Sequence changes in a nanobody against an Enterococcus DNA-packaging protein

Target, a DNA-packaging protein from Enterococcus (possibly a single domain of it): MLNRLEMIKQSLRIPYTDDDGLLVALDAASMEYVGNAVNSEAIGYQEDDLFVNATLLLTQYWYLNRGEAIADHIPVYVTSMIQQLRGKYA

Starting nanobody, numbered sequentially along the chain: ELQLVESGGGLVQAGGSLTVSCAASGDISNIVAMGWSRQAPGKERELVAEIYINGEAEYADTVKGRFTISRDNAKNTLYLQMNSLKPEDTAMYYCAALHINPRGQLVEHWGQGTQVTVSG

Modelled complex:
């Protein structure tokens, strides 16, 4: 199984290591953001494919938009995945 | 809102040392990274050092081995210890923070800068 950094880099098609520190930090932030939005007291959701995909997409979104002052809001497909997780881990 | 205030700049002789500080206040939740950039007159701003929330730090090649970035999470203060200073280190040093606001957006904030001048 690829680690999260490798999964993120493959998804973004990044062949270099210059941004690895940033990607790890954004990845950690995405897991905290989604986890807190779902249920910070729940266990087991971190291995759920829906959680994995939501955090990967959120990391990708933040990375691709990091050079802009303020983005509108997180993508609706991430918000939709969070709502599904909230229903699953209530 | 997030506010960043730098301090500790000044005049120092070549070969000397100086520590600059950056106090973060206001909306300090969800900071992903903090860092120092510098800009000398007539030059583009360049990244000097960056520290991520997990504690890992990265440095520009021009300062590696001479500068150390650190963060005191209890005080929400970022530090840059600068040793073996050279005249080419003379610049305005800016603190920056990358954070996730309550709307889930990645936002970058900058301080006003602190001047470091290396003579000799």
């Amino acid at each position: 199984m690829l680690n999260r950094l490798e999964m993120i880099k493959q998804s973004l098609r990044i062949p270099y290591t210059d941004d690895d520190g940033l990607l790890v930090a954004l990845d950690a932030a995405s897991m905290e953001y989604v986890g807190n939005a779902v249920n910070s007291e729940a266990i087991g959701y971190q291995e759920d494919d829906l959680f994995v995909n939501a955090t990967l997409l959120l990391t990708q979104y933040w990375y691709l938009n990091r050079g802009e002052a303020i983005a509108d809001h997180i993508p609706v497909y991430v918000t939709s995945m969070i709502q599904q997780l909230r229903g699953k881990y209530a | 809102e997030l506010q960043l205030v730098e301090s500790g700049g000044g005049l120092v002789q070549a070969g000397g040392s100086l520590t600059v500080s950056c106090a973060a206040s206001g909306d300090i939740s969800n900071i992903v990274a903090m860092g120092w950039s510098r800009q000398a007159p007539g030059k583009e701003r360049e990244l000097v050092a960056e520290i991520y929330i997990n504690g890992e730090a990265e440095y520009a090649d021009t300062v590696k081995g001479r500068f150390t970035i650190s963060r005191d999470n209890a005080k929400n203060t970022l530090y840059l210890q600068m040793n073996s200073l050279k005249p080419e280190d003379t610049a305005m040093y800016y603190c920056a923070a990358l954070h996730i606001n309550p709307r889930g957006q990645l936002v970058e904030h900058w301080g006003q800068g602190t001047q470091v001048t290396v003579s000799g």

All structures and outcomes described here are a structural model's predictions, and none has been verified by experiment.

1. Q: Would the Y52H/G104V variant be preferred over the starting nanobody for engaging the target? A: No, the starting design is predicted to bind better. The mutations put a smaller, more polar ring in the binder's CDR2 loop and replace a flexible glycine in CDR3 with a branched valine. Neither design can be placed reliably on the target, so contacts cannot explain the difference.

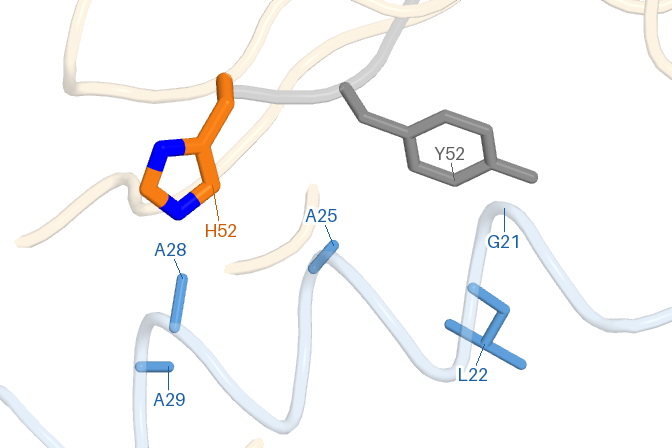
Binder mutation Y52H, with the old side chain in gray, the new one in orange, and target residues G21, L22, A25, A28 and A29 in blue. Here and below, any dashes link polar atoms that lie close in one sampled model; the description keeps to bonds found in a majority of the models.

2. Q: What is the expected affinity change for the E58H/Q105R variant? A: A decrease is expected. The binder loses a negative charge in CDR2 and gains a positive one in CDR3. Its position on the target remains uncertain, and neither mutation can be blamed individually.

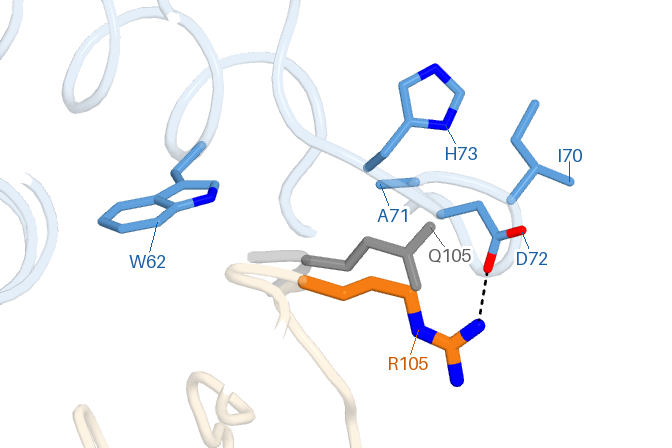
Q105R, shown with target residues W62, I70, A71, D72 and H73.

3. Q: What's Y52D likely to do to binding? A: Diminish it, according to the prediction. A broad aromatic side chain in CDR2 becomes a short, charged one. The tyrosine ring may offer useful packing surface, but without a dependable structure that is only an inference.

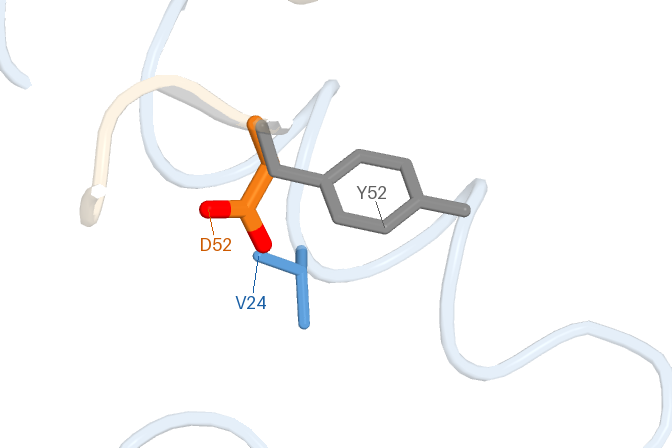
Y52D and target residue V24, with the old binder laid onto the new pose.

4. Q: So if I introduce L106V, does binding go down? A: Yes, predicted binding drops. Valine keeps this CDR3 position hydrophobic, but it is shorter than leucine and branches closer to the backbone. There are no trustworthy contacts to show whether either difference matters.

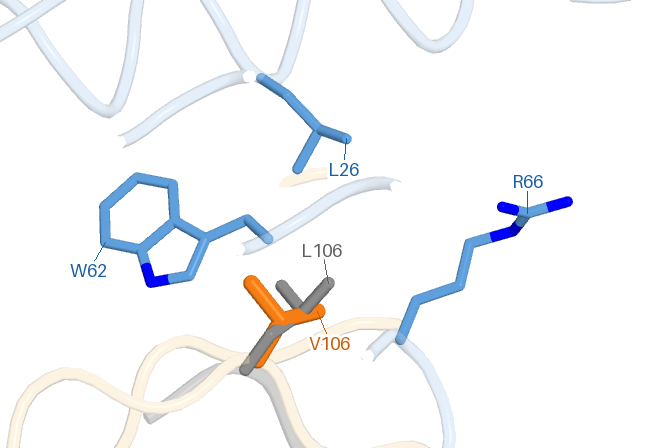
L106V, shown with target residues L26, W62 and R66.

5. Q: Would L106P be preferred over the best design so far? A: No, the starting design keeps the better computed binding. Proline restricts the CDR3 backbone and removes a backbone hydrogen-bond donor. That could disturb the loop, although the modelled complex is too uncertain to tell.

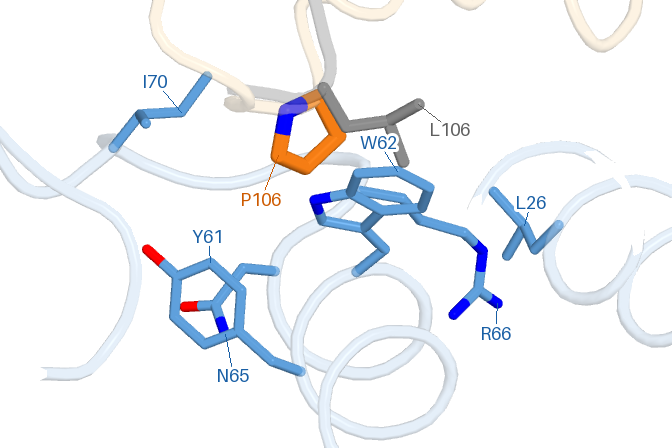
L106P, shown with target residues including L26, Y61, W62 and R66.

6. Q: What is the expected affinity change for Y52G? A: A predicted decrease. Glycine removes the side chain and loosens the CDR2 backbone, and the binder still has no settled placement. Histidine (in a pair), aspartate and glycine have all fared worse here, which suggests that tyrosine's bulk is useful.

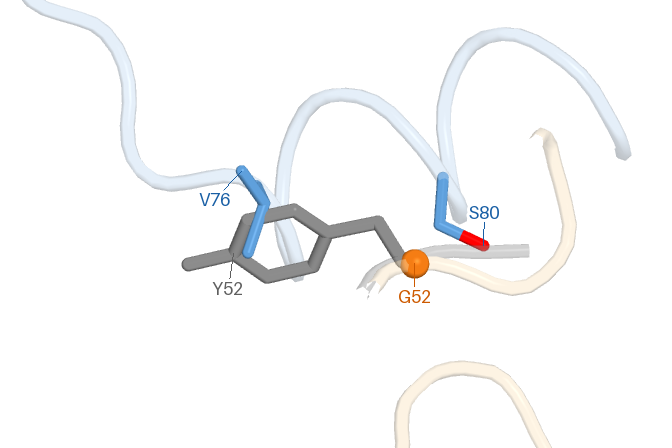
Y52G and target residues V76 and S80, with the old binder superimposed on the new pose.

7. Q: What's L106F likely to do to binding? A: It is predicted to weaken it. Phenylalanine brings a larger, flatter hydrophobic group to CDR3, with no clear binding mode emerging. Since valine and proline also lose out, leucine's particular shape may matter more than hydrophobicity alone.

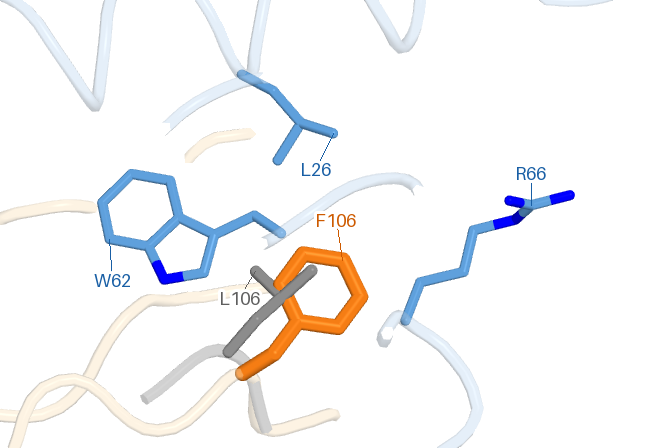
L106F, shown with target residues L26, W62 and R66.

8. Q: If I introduce Q105W, does binding go down? A: Yes, modelled binding falls. A flexible CDR3 amide that can both donate and accept hydrogen bonds gives way to a bulky ring system. The structures are too doubtful to supply a reason, and the starting nanobody remains the best design so far.

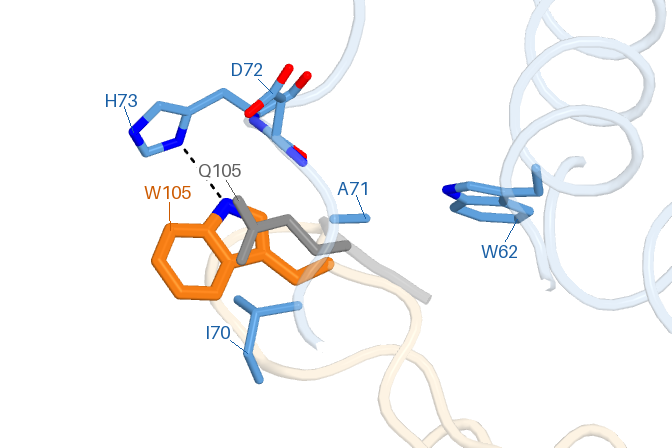
Q105W, shown with target residues W62, I70, A71, D72 and H73.

9. Q: Would I53R/L98E be preferred over the starting design for engaging the target? A: Yes, it is predicted to bind better. Two hydrophobic residues become charged, and the nanobody now takes up a well-defined position. In CDR2, R53 rests against target A25 and forms a salt bridge with target E32. In CDR3, E98 lies against target R66 and makes a salt bridge with it. Matching these opposite charges plausibly fixes the binder's orientation, though this step cannot divide the credit. Both mutations are carried forward.

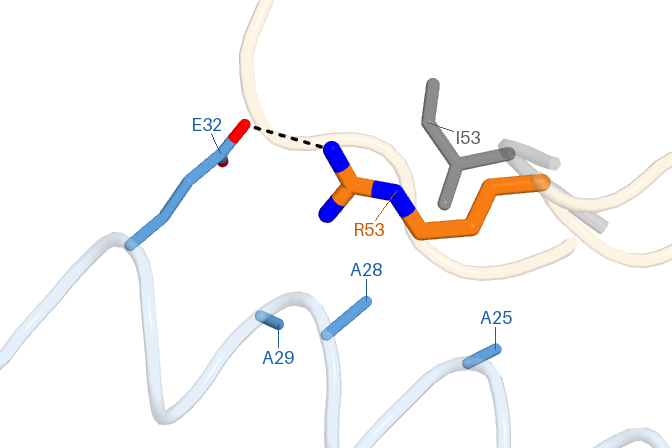
I53R, shown with target residues A25, A28, A29 and E32.

10. Q: What affinity change is expected from adding R103K? A: None to speak of is predicted. The CDR3 arginine sits against target D72, whereas lysine keeps the positive charge but only grazes target Y33, D72 and I74. Nearby, binder Q105 gains a hydrogen bond to the backbone of target A71 and loses its packing against target Y61. These shifts may offset each other, and the mutation is not kept.

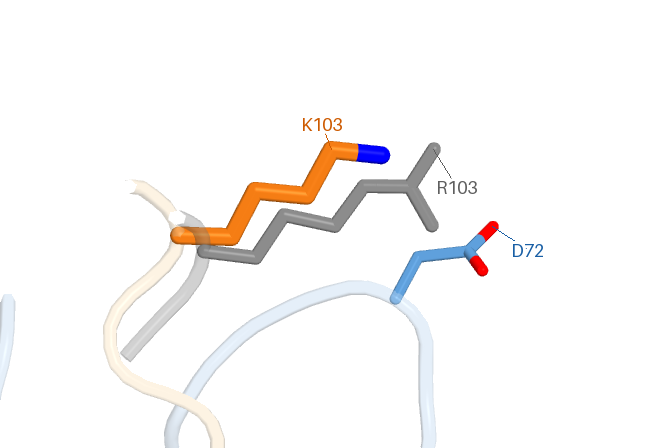
R103K, shown with target residue D72.

11. Q: What's A33I likely to do to binding? A: Enhance it, the prediction says. The small CDR1 alanine has no consistent contact with the target, while isoleucine reaches L22 on a target helix. Bringing these hydrophobic side chains together probably helps by shielding them from water. The surrounding interface also adjusts: binder V32 now meets target A29, the backbone of binder G104 hydrogen-bonds to target Y33, and binder Q105 bonds to the backbone of target A71. Packing is lost between binder R53 and target A25, and between binder L106 and target L26. A33I joins I53R/L98E in the best design so far.

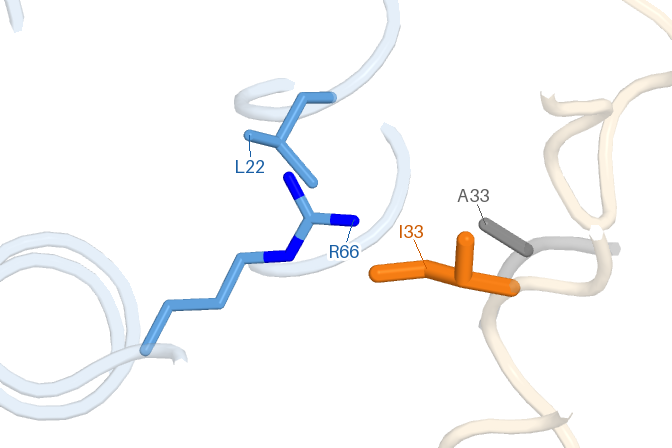
A33I, shown with target residues L22 and R66.

12. Q: So if I introduce E98Q, does binding go down? A: Yes, predicted binding drops sharply. Glutamine is nearly the same size and shape as glutamate, but it is neutral and cannot keep this CDR3 position's salt bridge to target R66. The binder also loses its defined placement. Such a large effect from so small a change suggests that the negative charge anchors the interface, and E98 stays.

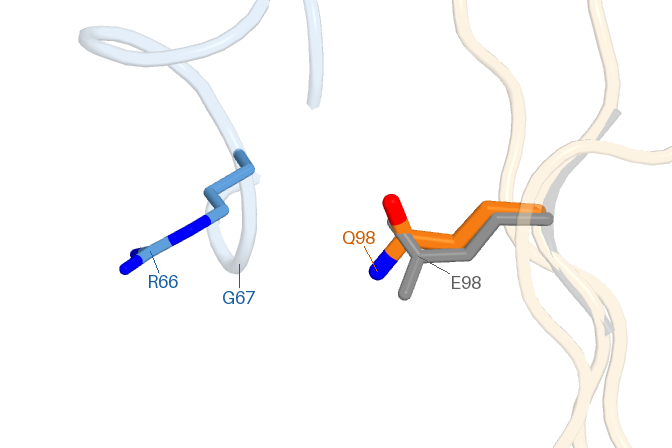
E98Q, shown with target residues R66 and G67.

13. Q: Would Y52W/R103I be preferred over the best design so far? A: No, it is predicted to bind far less well. Before the change, binder Y52 lies across G21, L22 and A25 of a target helix, while binder R103 only brushes target Y33, D72 and I74. Afterwards, no reliable arrangement is found. Tryptophan may fit poorly where tyrosine lies snugly, but removing the CDR3 charge could also contribute. Neither mutation is kept.

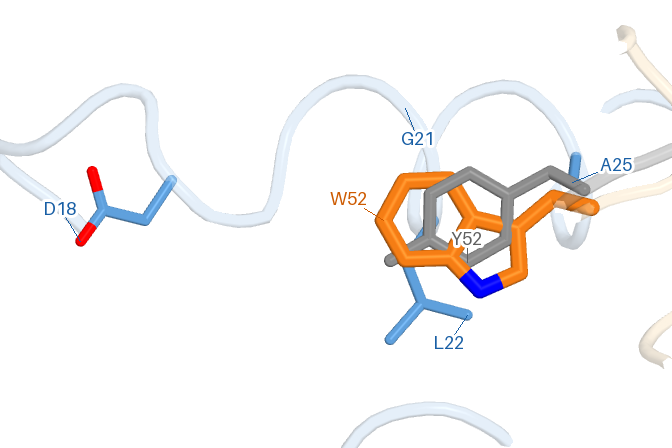
Y52W, shown with target residues D18, G21, L22 and A25.

14. Q: What is the expected affinity change for Y52D/P102G? A: A large predicted decrease. Aspartate replaces the ring covering target G21, L22 and A25 with a charge that seems ill suited to that nonpolar patch. Binder P102 has only a glancing contact with target Y33, but glycine could make CDR3 floppier. The complex becomes uncertain and the pair is dropped. Y52D alone was unfavorable in step 3, though its share of this loss is unknown.

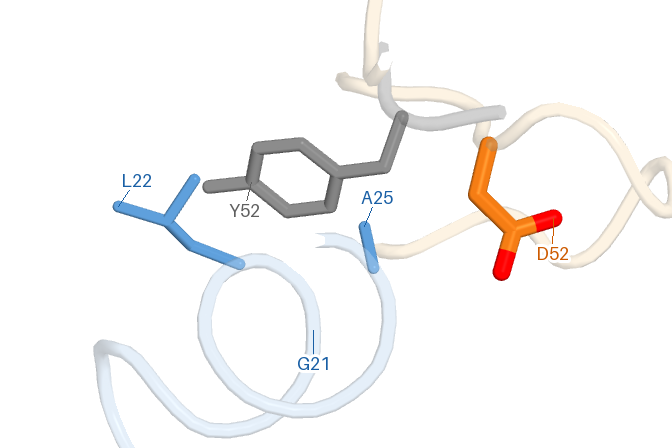
Y52D, shown with target residues G21, L22 and A25.

15. Q: What's E98W/Q105F likely to do to binding? A: It is predicted to diminish it greatly. Binder E98 gives up its salt bridge to target R66. Binder Q105 had nestled against target Y61, I70 and I74, hydrogen-bonding to Y61 and to the backbone of A71 and H73, and a phenylalanine side chain cannot make those bonds. The variant has no convincing placement and is set aside. Given step 12, the lost charge might be enough to explain this, so the cost of Q105F remains unclear.

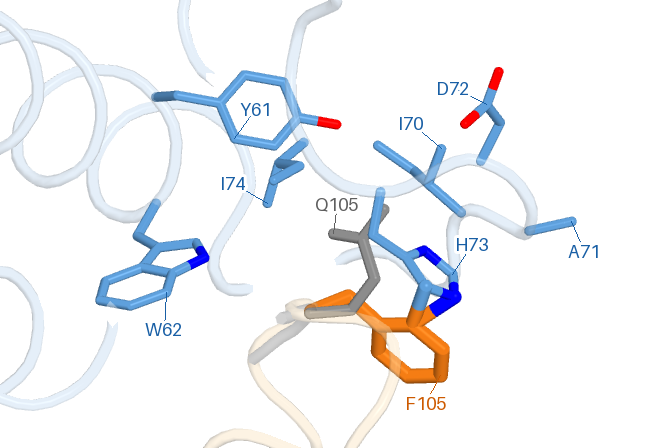
Q105F, shown with target residues including Y61, I70, A71, H73 and I74.

16. Q: If I introduce E58K, does binding go down? A: No, predicted binding rises substantially. The CDR2 glutamate only skims target D18, at an acidic spot in a loop, whereas lysine forms a salt bridge with neighboring target D19. Reversing the charge probably turns repulsion into attraction. The backbone of binder P102 also gains a hydrogen bond to target Y33, and E58K is kept.

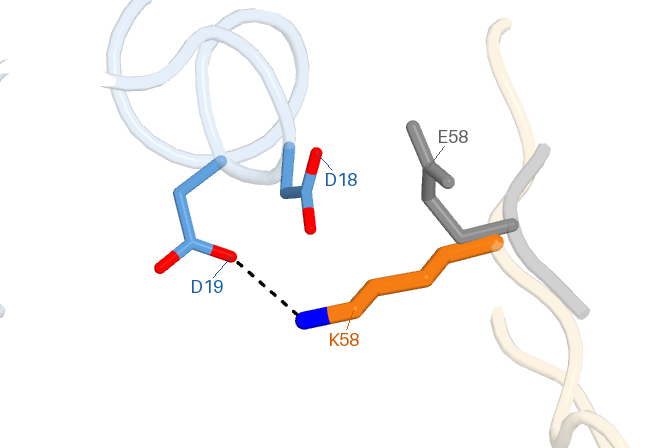
E58K, shown with target residues D18 and D19.

The best design overall, A33I/I53R/E58K/L98E, has a confidently modelled interface and is predicted to bind far better than the start: ELQLVESGGGLVQAGGSLTVSCAASGDISNIVIMGWSRQAPGKERELVAEIYRNGEAKYADTVKGRFTISRDNAKNTLYLQMNSLKPEDTAMYYCAAEHINPRGQLVEHWGQGTQVTVSG

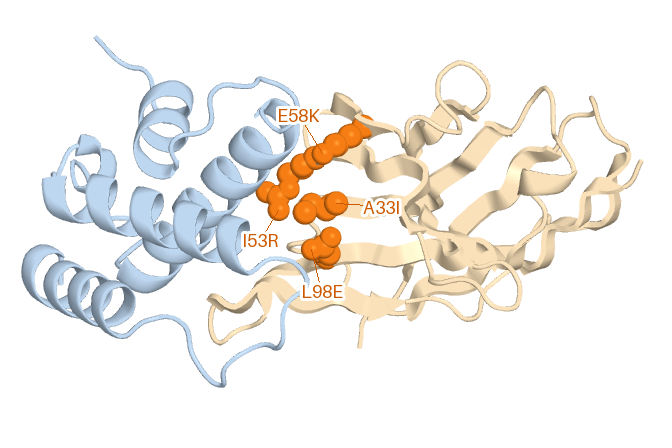
The whole final complex, with the target in pale blue, the binder in pale orange and the side chains that differ from the start as orange spheres.

The predictions favor a binder that complements this target's charges site by site. Positive side chains at binder positions 53 and 58 pair with target E32 and D19, respectively, while binder E50 and E98 engage target R66. The evidence is clearest for K58 and E98, each tested by a single mutation.

They also favor well-fitted nonpolar packing. Binder V32, I33 and Y52 cover the helical patch of target G21, L22, A25 and A29. In CDR3, I100 meets target Y33 and W62, and L106 also rests on W62. The backbones of binder P102 and G104 hydrogen-bond to this aromatic patch, while binder Q105 supplies an amide for target Y61 and the nearby loop backbone.

The changes to avoid, on these predictions, are neutralizing binder E98 and placing an acid opposite target D18 and D19. Tyrosine at 52, glutamine at 105 and leucine at 106 also look worth keeping: every variant replacing them fared worse, although those comparisons involved paired mutations or uncertain structures.